# Side-chain swaps in a nanobody against a head-tail adaptor protein

The surface this nanobody covers is built mostly from β-strands, with a few loop residues alongside, and it mixes hydrophobic, polar and charged side chains. It belongs to our target, a head-tail adaptor protein from Sphingobium.

Target sequence: MKSGPRHDLIVIERATITRNPYNEPVETWTEYCREYAAVYYGNGTEQREAAQTQASQVASFEVLANSKTRTISVTDRISFGGGLWDIRSVAPIGRDGVKINAVRAAA

Starting nanobody: EVQLVESGGGLVQPGGSLTLSCAASGFIRNNYVMAWYRQAPGKKRELVAYIIGNGEALYMDSVKGRFTISRDNAKNSVYLQMNSLRAEDTAVYYCAKTSRKSELLSESSFDYWGQGTLVTVSS

The predicted pose of the binder on its target:
Amino acid sequence: MKSGPRHDLIVIERATITRNPYNEPVETWTEYCREYAAVYYGNGTEQREAAQTQASQVASFEVLANSKTRTISVTDRISFGGGLWDIRSVAPIGRDGVKINAVRAAA
Amino acid sequence: EVQLVESGGGLVQPGGSLTLSCAASGFIRNNYVMAWYRQAPGKKRELVAYIIGNGEALYMDSVKGRFTISRDNAKNSVYLQMNSLRAEDTAVYYCAKTSRKSELLSESSFDYWGQGTLVTVSS
């Protein structure tokens, strides 16, 4: 794990289907974990490709490995920078870290 | 732009089975809600099932135990396995995807719709 500047707090959210008091189905997102991350924004080509798919930004988030971050999946999402990020891939960084590649969807 | 294409419809006898498929293009594959709706002749379109990104699903009561919704995120596809089919299951089946941030899962929450695939259950 690179010991770079993991100084940005990110929240990993996970969804489930619940019902409101009127028995109507809702998709509910709740905090799964929160982590300090090193944030790396994508290059010009990656940002242009994201715009072609209606995503506004591309970024990677590198966090320390622990029992929760090892279970983050592409179906979770990241709340960071006032926006929501769709996870595209999750990969280990050695034994100590997790790299999460994500795109910010249009608001 | 998202496009949804349904396939797998056809004519089947009561008690039979069919699998419907919905292929999505331009789809961000992981955390959007997908659904199957159906519309029988002369009736309004009704929910069949929802599925969220992690595979958790919710079904209308009349199809529970007979229908299974699933997704394959690697193929950008959603499926509806229909077993023990009945004449009342005859309808055009539509695949749908939400892009809205609404918590409520209602028909108006779905912004993208396929063209539909016809299922006819008849002896």
């Amino acid at each position: 794990m690179k010991s770079g500047p993991r100084h940005d707090l990110i929240v990993i959210e996970r969804a489930t289907i619940t019902r409101n008091p009127y028995n109507e189905p809702v998709e509910t997102w709740t905090e799964y974990c929160r982590e300090y991350a090193a944030v790396y924004y994508g290059n010009g080509t990656e940002q242009r490709e994201a715009a072609q798919t209606q995503a506004s930004q591309v970024a990677s988030f590198e966090v320390l490995a622990n029992s929760k971050t090892r279970t983050i999946s592409v179906t979770d999402r990241i709340s960071f920078g006032g926006g929501l990020w769709d996870i595209r891939s999750v990969a280990p960084i050695g034994r100590d870290g997790v790299k999460i590649n994500a795109v910010r969807a249009a608001a | 732009e998202v496009q949804l294409v349904e396939s797998g419809g056809g004519l089947v006898q009561p008690g039979g089975s069919l699998t419907l498929s919905c292929a999505a293009s331009g789809f961000i594959r992981n955390n959007y809600v997908m659904a199957w709706y159906r519309q029988a002749p002369g009736k309004k379109r009704e929910l069949v099932a929802y599925i969220i990104g992690n595979g958790e699903a919710l079904y209308m009561d009349s199809v529970k135990g007979r229908f299974t919704i699933s997704r394959d995120n690697a193929k950008n596809s959603v499926y509806l396995q229909m077993n023990s089919l009945r004449a009342e299951d005859t309808a055009v089946y539509y695949c749908a995807k939400t892009s809205r941030k609404s918590e409520l899962l209602s028909e108006s929450s779905f912004d993208y719709w396929g063209q539909g695939t016809l299922v006819t259950v008849s002896s």

All structures and binding effects here come from computation, and none from laboratory measurement. Residues are numbered sequentially along each chain, without an antibody numbering scheme. Each step makes one swap in the best design so far and is judged against that design.

## 1. K101Y

Q: What happens when the binder's Lys101, in CDR3, becomes tyrosine?

A: The result is a far better predicted binder. Lysine only grazes target Leu84, whereas tyrosine lies against target Trp29, Arg77, Leu84, Asp86 and Ala105 and hydrogen-bonds to Asp86. A broad ring with a polar tip seems to suit this mixed patch, outweighing some packing lost elsewhere. K101Y is carried forward.

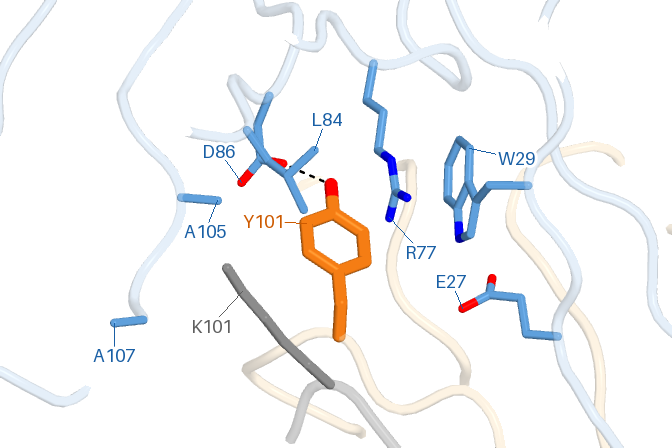
K101Y, with the old side chain gray, the new one orange, and target residues, including Trp29, Leu84 and Asp86, blue. These views use one predicted model apiece and draw its polar contacts as dashes; the text follows the consensus of the predictions, so the two can differ.

## 2. I52N

Q: How does asparagine fare in place of the binder's Ile52, in CDR2?

A: This swap is expected to reduce affinity sharply. Isoleucine rests along the target strand at Ala15, Thr16 and Ile17, while asparagine keeps only Ile17. A new hydrogen bond from binder Asn54 to target Thr75 apparently cannot repay the lost hydrophobic cover.

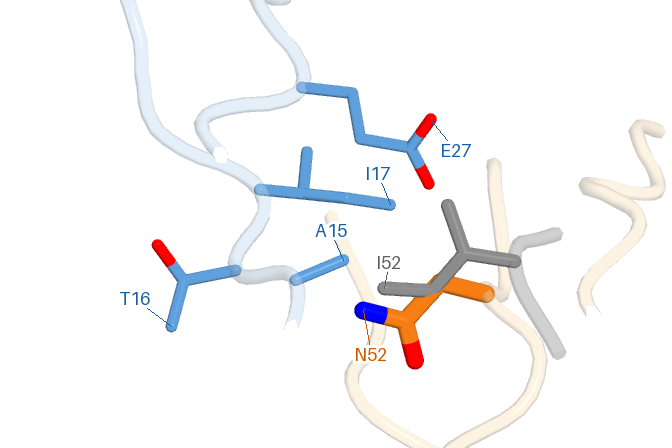
I52N beside target Ala15, Thr16 and Ile17.

## 3. L105Y

Q: Suppose the binder's Leu105, in CDR3, becomes tyrosine. What follows?

A: The change is computed to be strongly unfavorable. The backbone hydrogen bond to target Pro25 survives, but the side chain gives up target Ile17 and Pro25 to touch and hydrogen-bond with Glu27. The binder shifts, and its Glu56 loses a hydrogen bond to the target's Ile17 backbone. The ring probably fits poorly where leucine sits.

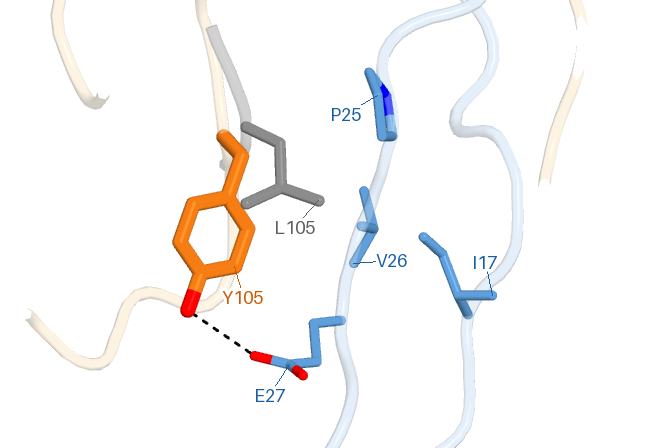
L105Y with target Ile17, Pro25 and Glu27.

## 4. Y101F

Q: What does removing the hydroxyl from binder Tyr101 do?

A: Y101F gives a much poorer predicted binder. Phenylalanine still meets target Trp29, Arg77 and Leu84, but loses Asp86, hydrogen bond included, and Ala105. Since only the hydroxyl differs, its bond to the carboxylate is likely a major part of tyrosine's value.

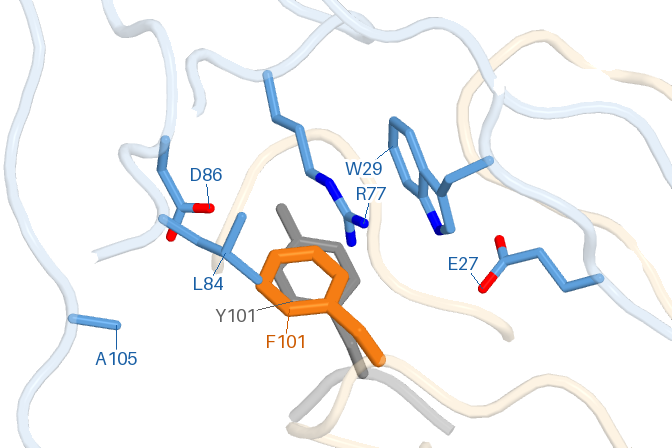
Y101F among target Trp29, Arg77, Leu84 and Asp86.

## 5. R29Y

Q: In CDR1, what comes of swapping binder Arg29 for tyrosine?

A: We can expect reduced affinity. Tyrosine keeps arginine's contact with target Asp86 and adds Ala105, which binder Tyr101 no longer touches. Binder Arg100 also reaches that alanine and forms a salt bridge to the aspartate. These mixed changes do not clearly explain the decline.

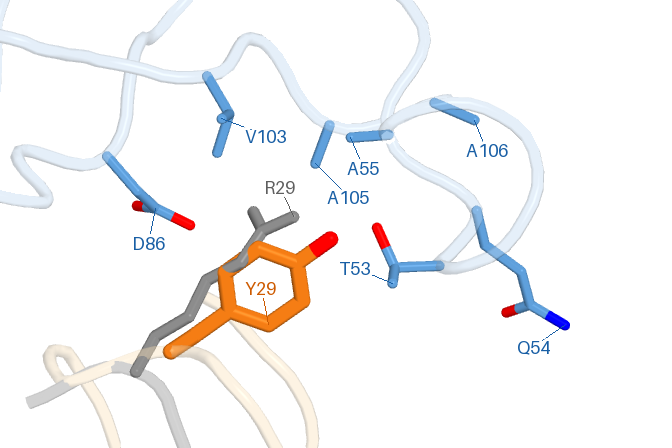
R29Y near target Asp86 and Ala105.

## 6. L105R

Q: What if binder Leu105 becomes arginine?

A: The variant is a far poorer predicted binder, and it cannot be placed reliably on the target. Leucine lies against target Ile17 and Pro25, a nonpolar surface that presumably offers a long, charged side chain little in return for shedding water.

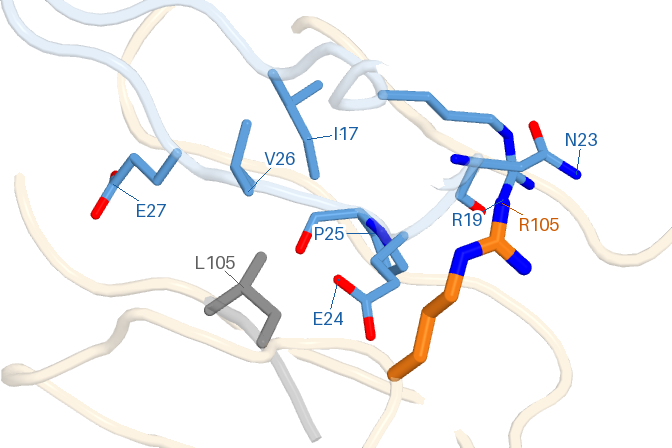
L105R overlaid on the earlier design's pose, near target Ile17, Pro25 and Glu27.

## 7. L105V

Q: And if binder Leu105 becomes valine?

A: This is computed to be unfavorable, though less so than tyrosine or arginine. Valine preserves the backbone hydrogen bond with target Pro25 but loses the packing against Ile17 and Pro25. It is hydrophobic, yet seemingly too short to reach.

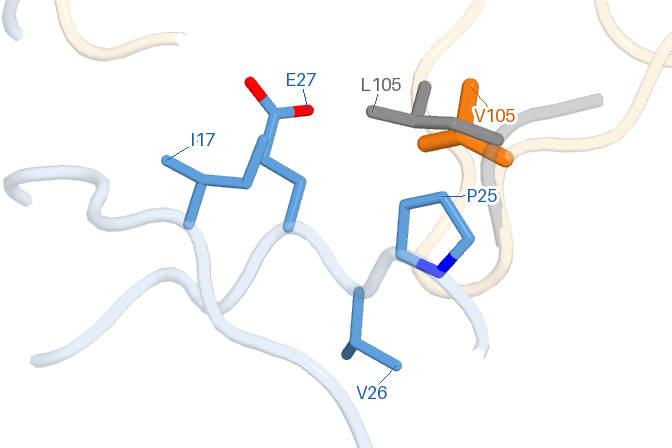
L105V opposite target Ile17 and Pro25.

## 8. G53D

Q: How does the design respond to aspartate at binder Gly53, in CDR2?

A: A large reduction in affinity is expected. Glycine just brushes target Thr75, and the variant has no dependable modelled pose to inspect. Aspartate may crowd the interface, or the loop may need a backbone shape that glycine adopts more easily.

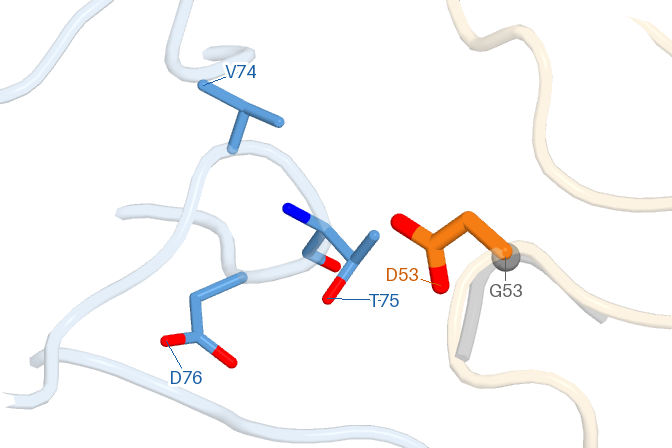
G53D overlaid on the earlier design's pose, beside target Val74, Thr75 and Asp76.

## 9. N30W

Q: What does tryptophan do in place of binder Asn30, in CDR1?

A: Predicted binding is essentially unchanged, so asparagine stays. Either residue leans on target Val74, and the large ring finds no further partner.

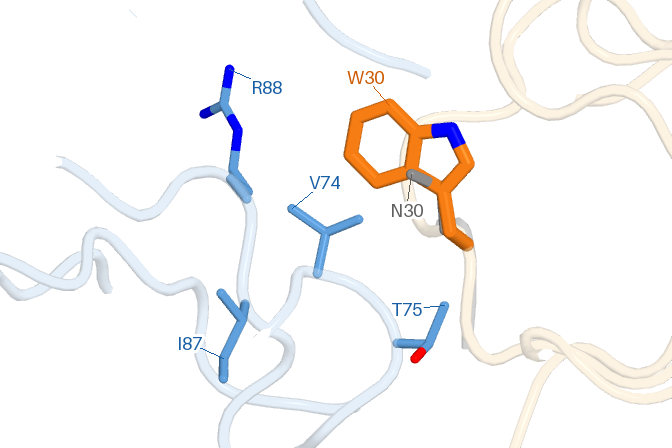
N30W near target Val74 and Thr75.

## 10. A57M

Q: What is the effect of lengthening binder Ala57, in CDR2, to methionine?

A: The swap is computed to be highly unfavorable. Both residues merely skim target Ile17, but the neighbours change. Binder Leu58 and Leu105 lose their packing on that isoleucine as binder Glu56 gains it, and binder Tyr101 loses target Ala105. The extra bulk may unsettle the surrounding fit.

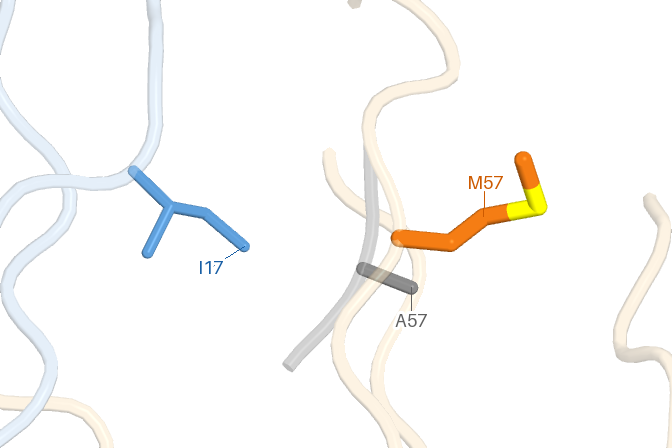
A57M next to target Ile17.

## 11. I52K

Q: How does lysine do in place of binder Ile52?

A: It makes a much poorer predicted binder, with no trustworthy placement on the target. Isoleucine covers target Ala15, Thr16 and Ile17, and burying a charge there is probably costly, in keeping with the result for polar asparagine.

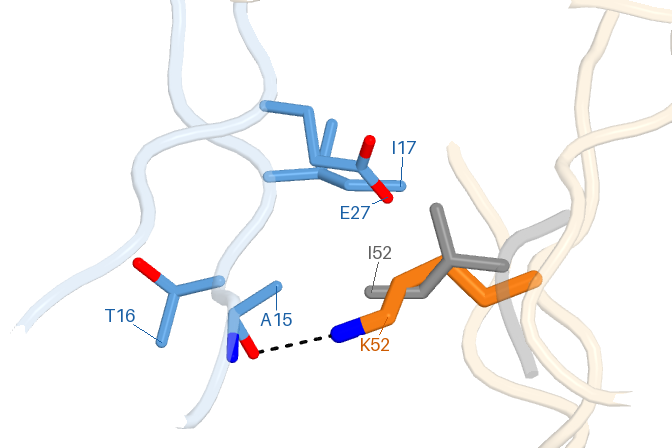
I52K overlaid on the earlier design's pose, with target Ala15, Thr16, Ile17 and Glu27.

## 12. Y32A

Q: What happens when binder Tyr32, in CDR1, is trimmed to alanine?

A: The swap is expected to enhance affinity. Neither residue holds a lasting contact with the target, but neighbouring binder Asn31 gains hydrogen bonds to the backbone of target Thr75 and Asp76. Removing the ring may let the loop settle more closely. Y32A joins K101Y in the best design so far.

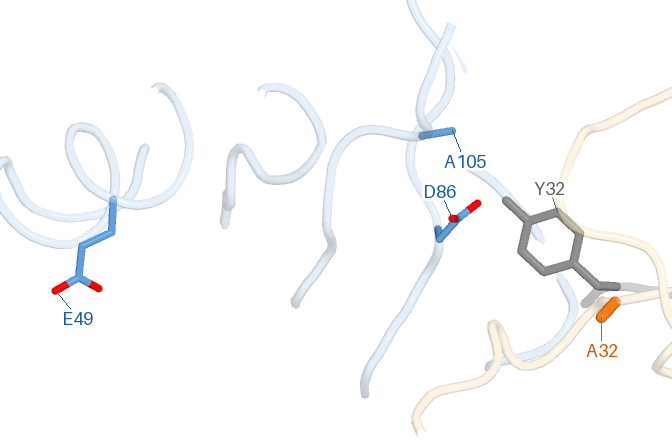
Y32A with target Glu49, Asp86 and Ala105.

## 13. A32R

Q: What if that new binder Ala32 becomes arginine?

A: We get a better predicted binder. Where alanine has no stable partner, arginine forms a salt bridge with target Asp86. Binder Arg29 also pairs with that aspartate and bonds to the target's Arg104 backbone, while binder Phe27 meets target Val103. Binder Asn30 and Asn31 lose hydrogen bonds to the backbone of target Ile87 and Thr75, respectively, but the charge pairing and other gains appear to be worth more. Arg32 is kept.

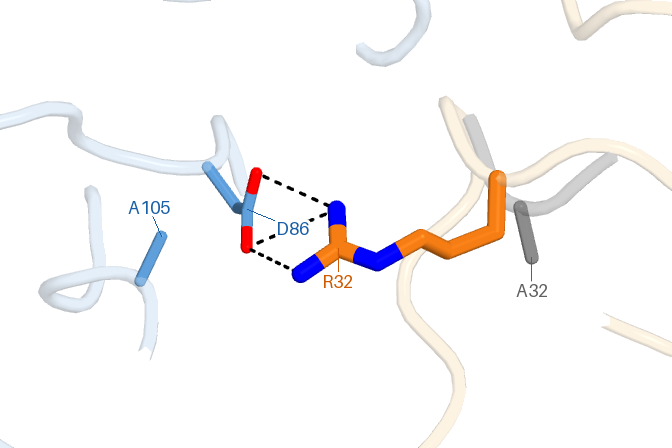
A32R near target Asp86 and Ala105.

## 14. I52P

Q: What does proline do at binder Ile52?

A: It is computed to be unfavorable. Isoleucine now touches target Ala15, Thr16, Ile17 and Glu27, and proline retains only Ile17. Binder Asn54 and Glu56 also lose their hydrogen bonds to the target's backbone. Although nonpolar, proline probably lacks the reach and may distort CDR2.

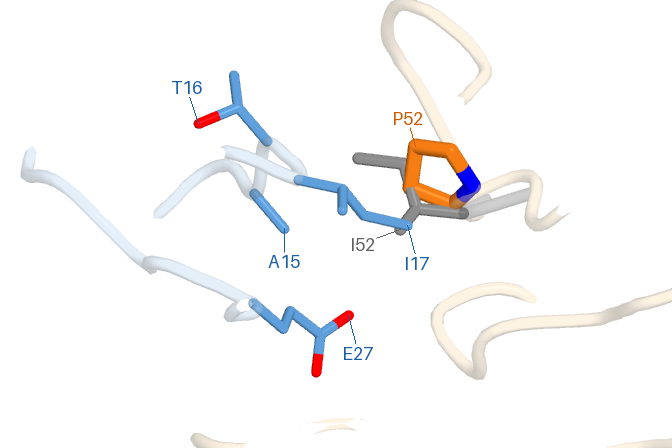
I52P alongside target Ala15, Thr16, Ile17 and Glu27.

## 15. N31S

Q: How does serine compare with the binder's Asn31, in CDR1?

A: The serine variant is the poorer predicted binder. It still touches target Trp29 and hydrogen-bonds to Asp86, but loses target Thr75 and the bond to the Asp76 backbone. Binder Ile28 also loses its backbone hydrogen bond to target Arg88. Asparagine's longer amide seems able to link partners that a short hydroxyl cannot.

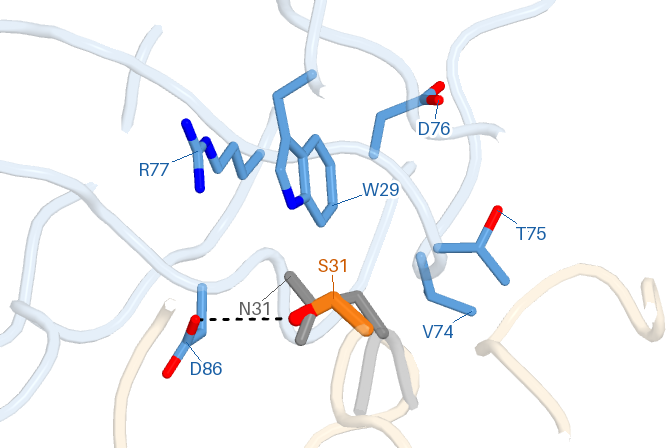
N31S among target Trp29, Thr75, Asp76 and Asp86.

## 16. E103P

Q: What follows from swapping binder Glu103, in CDR3, for proline?

A: The swap is computed to be about neutral, and glutamate stays. Both residues make a backbone-to-backbone hydrogen bond with target Glu27. Proline has no amide hydrogen, so this position presumably contributes its carbonyl, with the side chain mattering little.

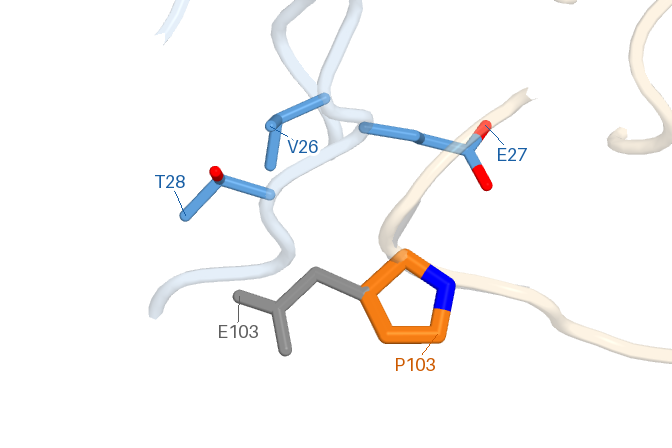
E103P beside target Val26, Glu27 and Thr28.

## What this target wants from a binder

The best design overall comes from step 13 and carries K101Y and Y32R. It is a far better predicted binder than the start, and its interface is modelled with confidence.

Final nanobody: EVQLVESGGGLVQPGGSLTLSCAASGFIRNNRVMAWYRQAPGKKRELVAYIIGNGEALYMDSVKGRFTISRDNAKNSVYLQMNSLRAEDTAVYYCAKTSRYSELLSESSFDYWGQGTLVTVSS

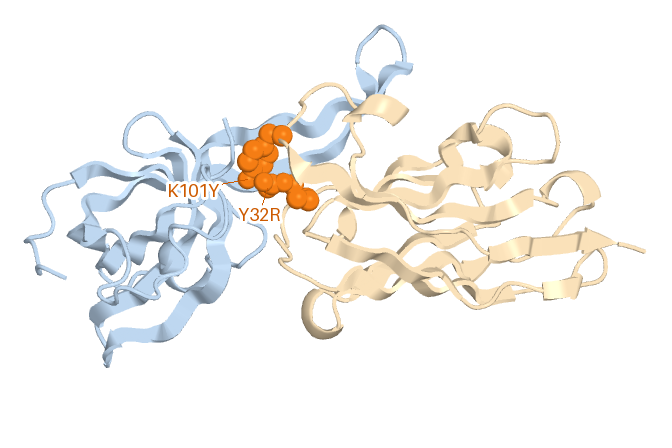
The final complex, with the target pale blue, the binder pale orange and side chains that differ from the start as orange spheres.

Around target Asp86, the predictions favor hydrogen-bond donors and positive charge. The binder supplies Tyr101, with both ring and hydroxyl, the salt bridges of Arg29 and Arg32, and the amide of Asn31.

Around target Ile17 and Pro25, they favor aliphatic side chains of matching size and shape: binder Ile52 and Leu105, accompanied by Tyr50 and Leu58. Backbone hydrogen bonds from binder positions 103 and 105 tie CDR3 to the target's strand.

The predictions argue against polar, charged or proline residues at binder position 52, shorter, aromatic or charged ones at 105, aspartate at 53 and methionine at 57. Binder positions 30 and 103 tolerate the swaps tried, with no predicted gain.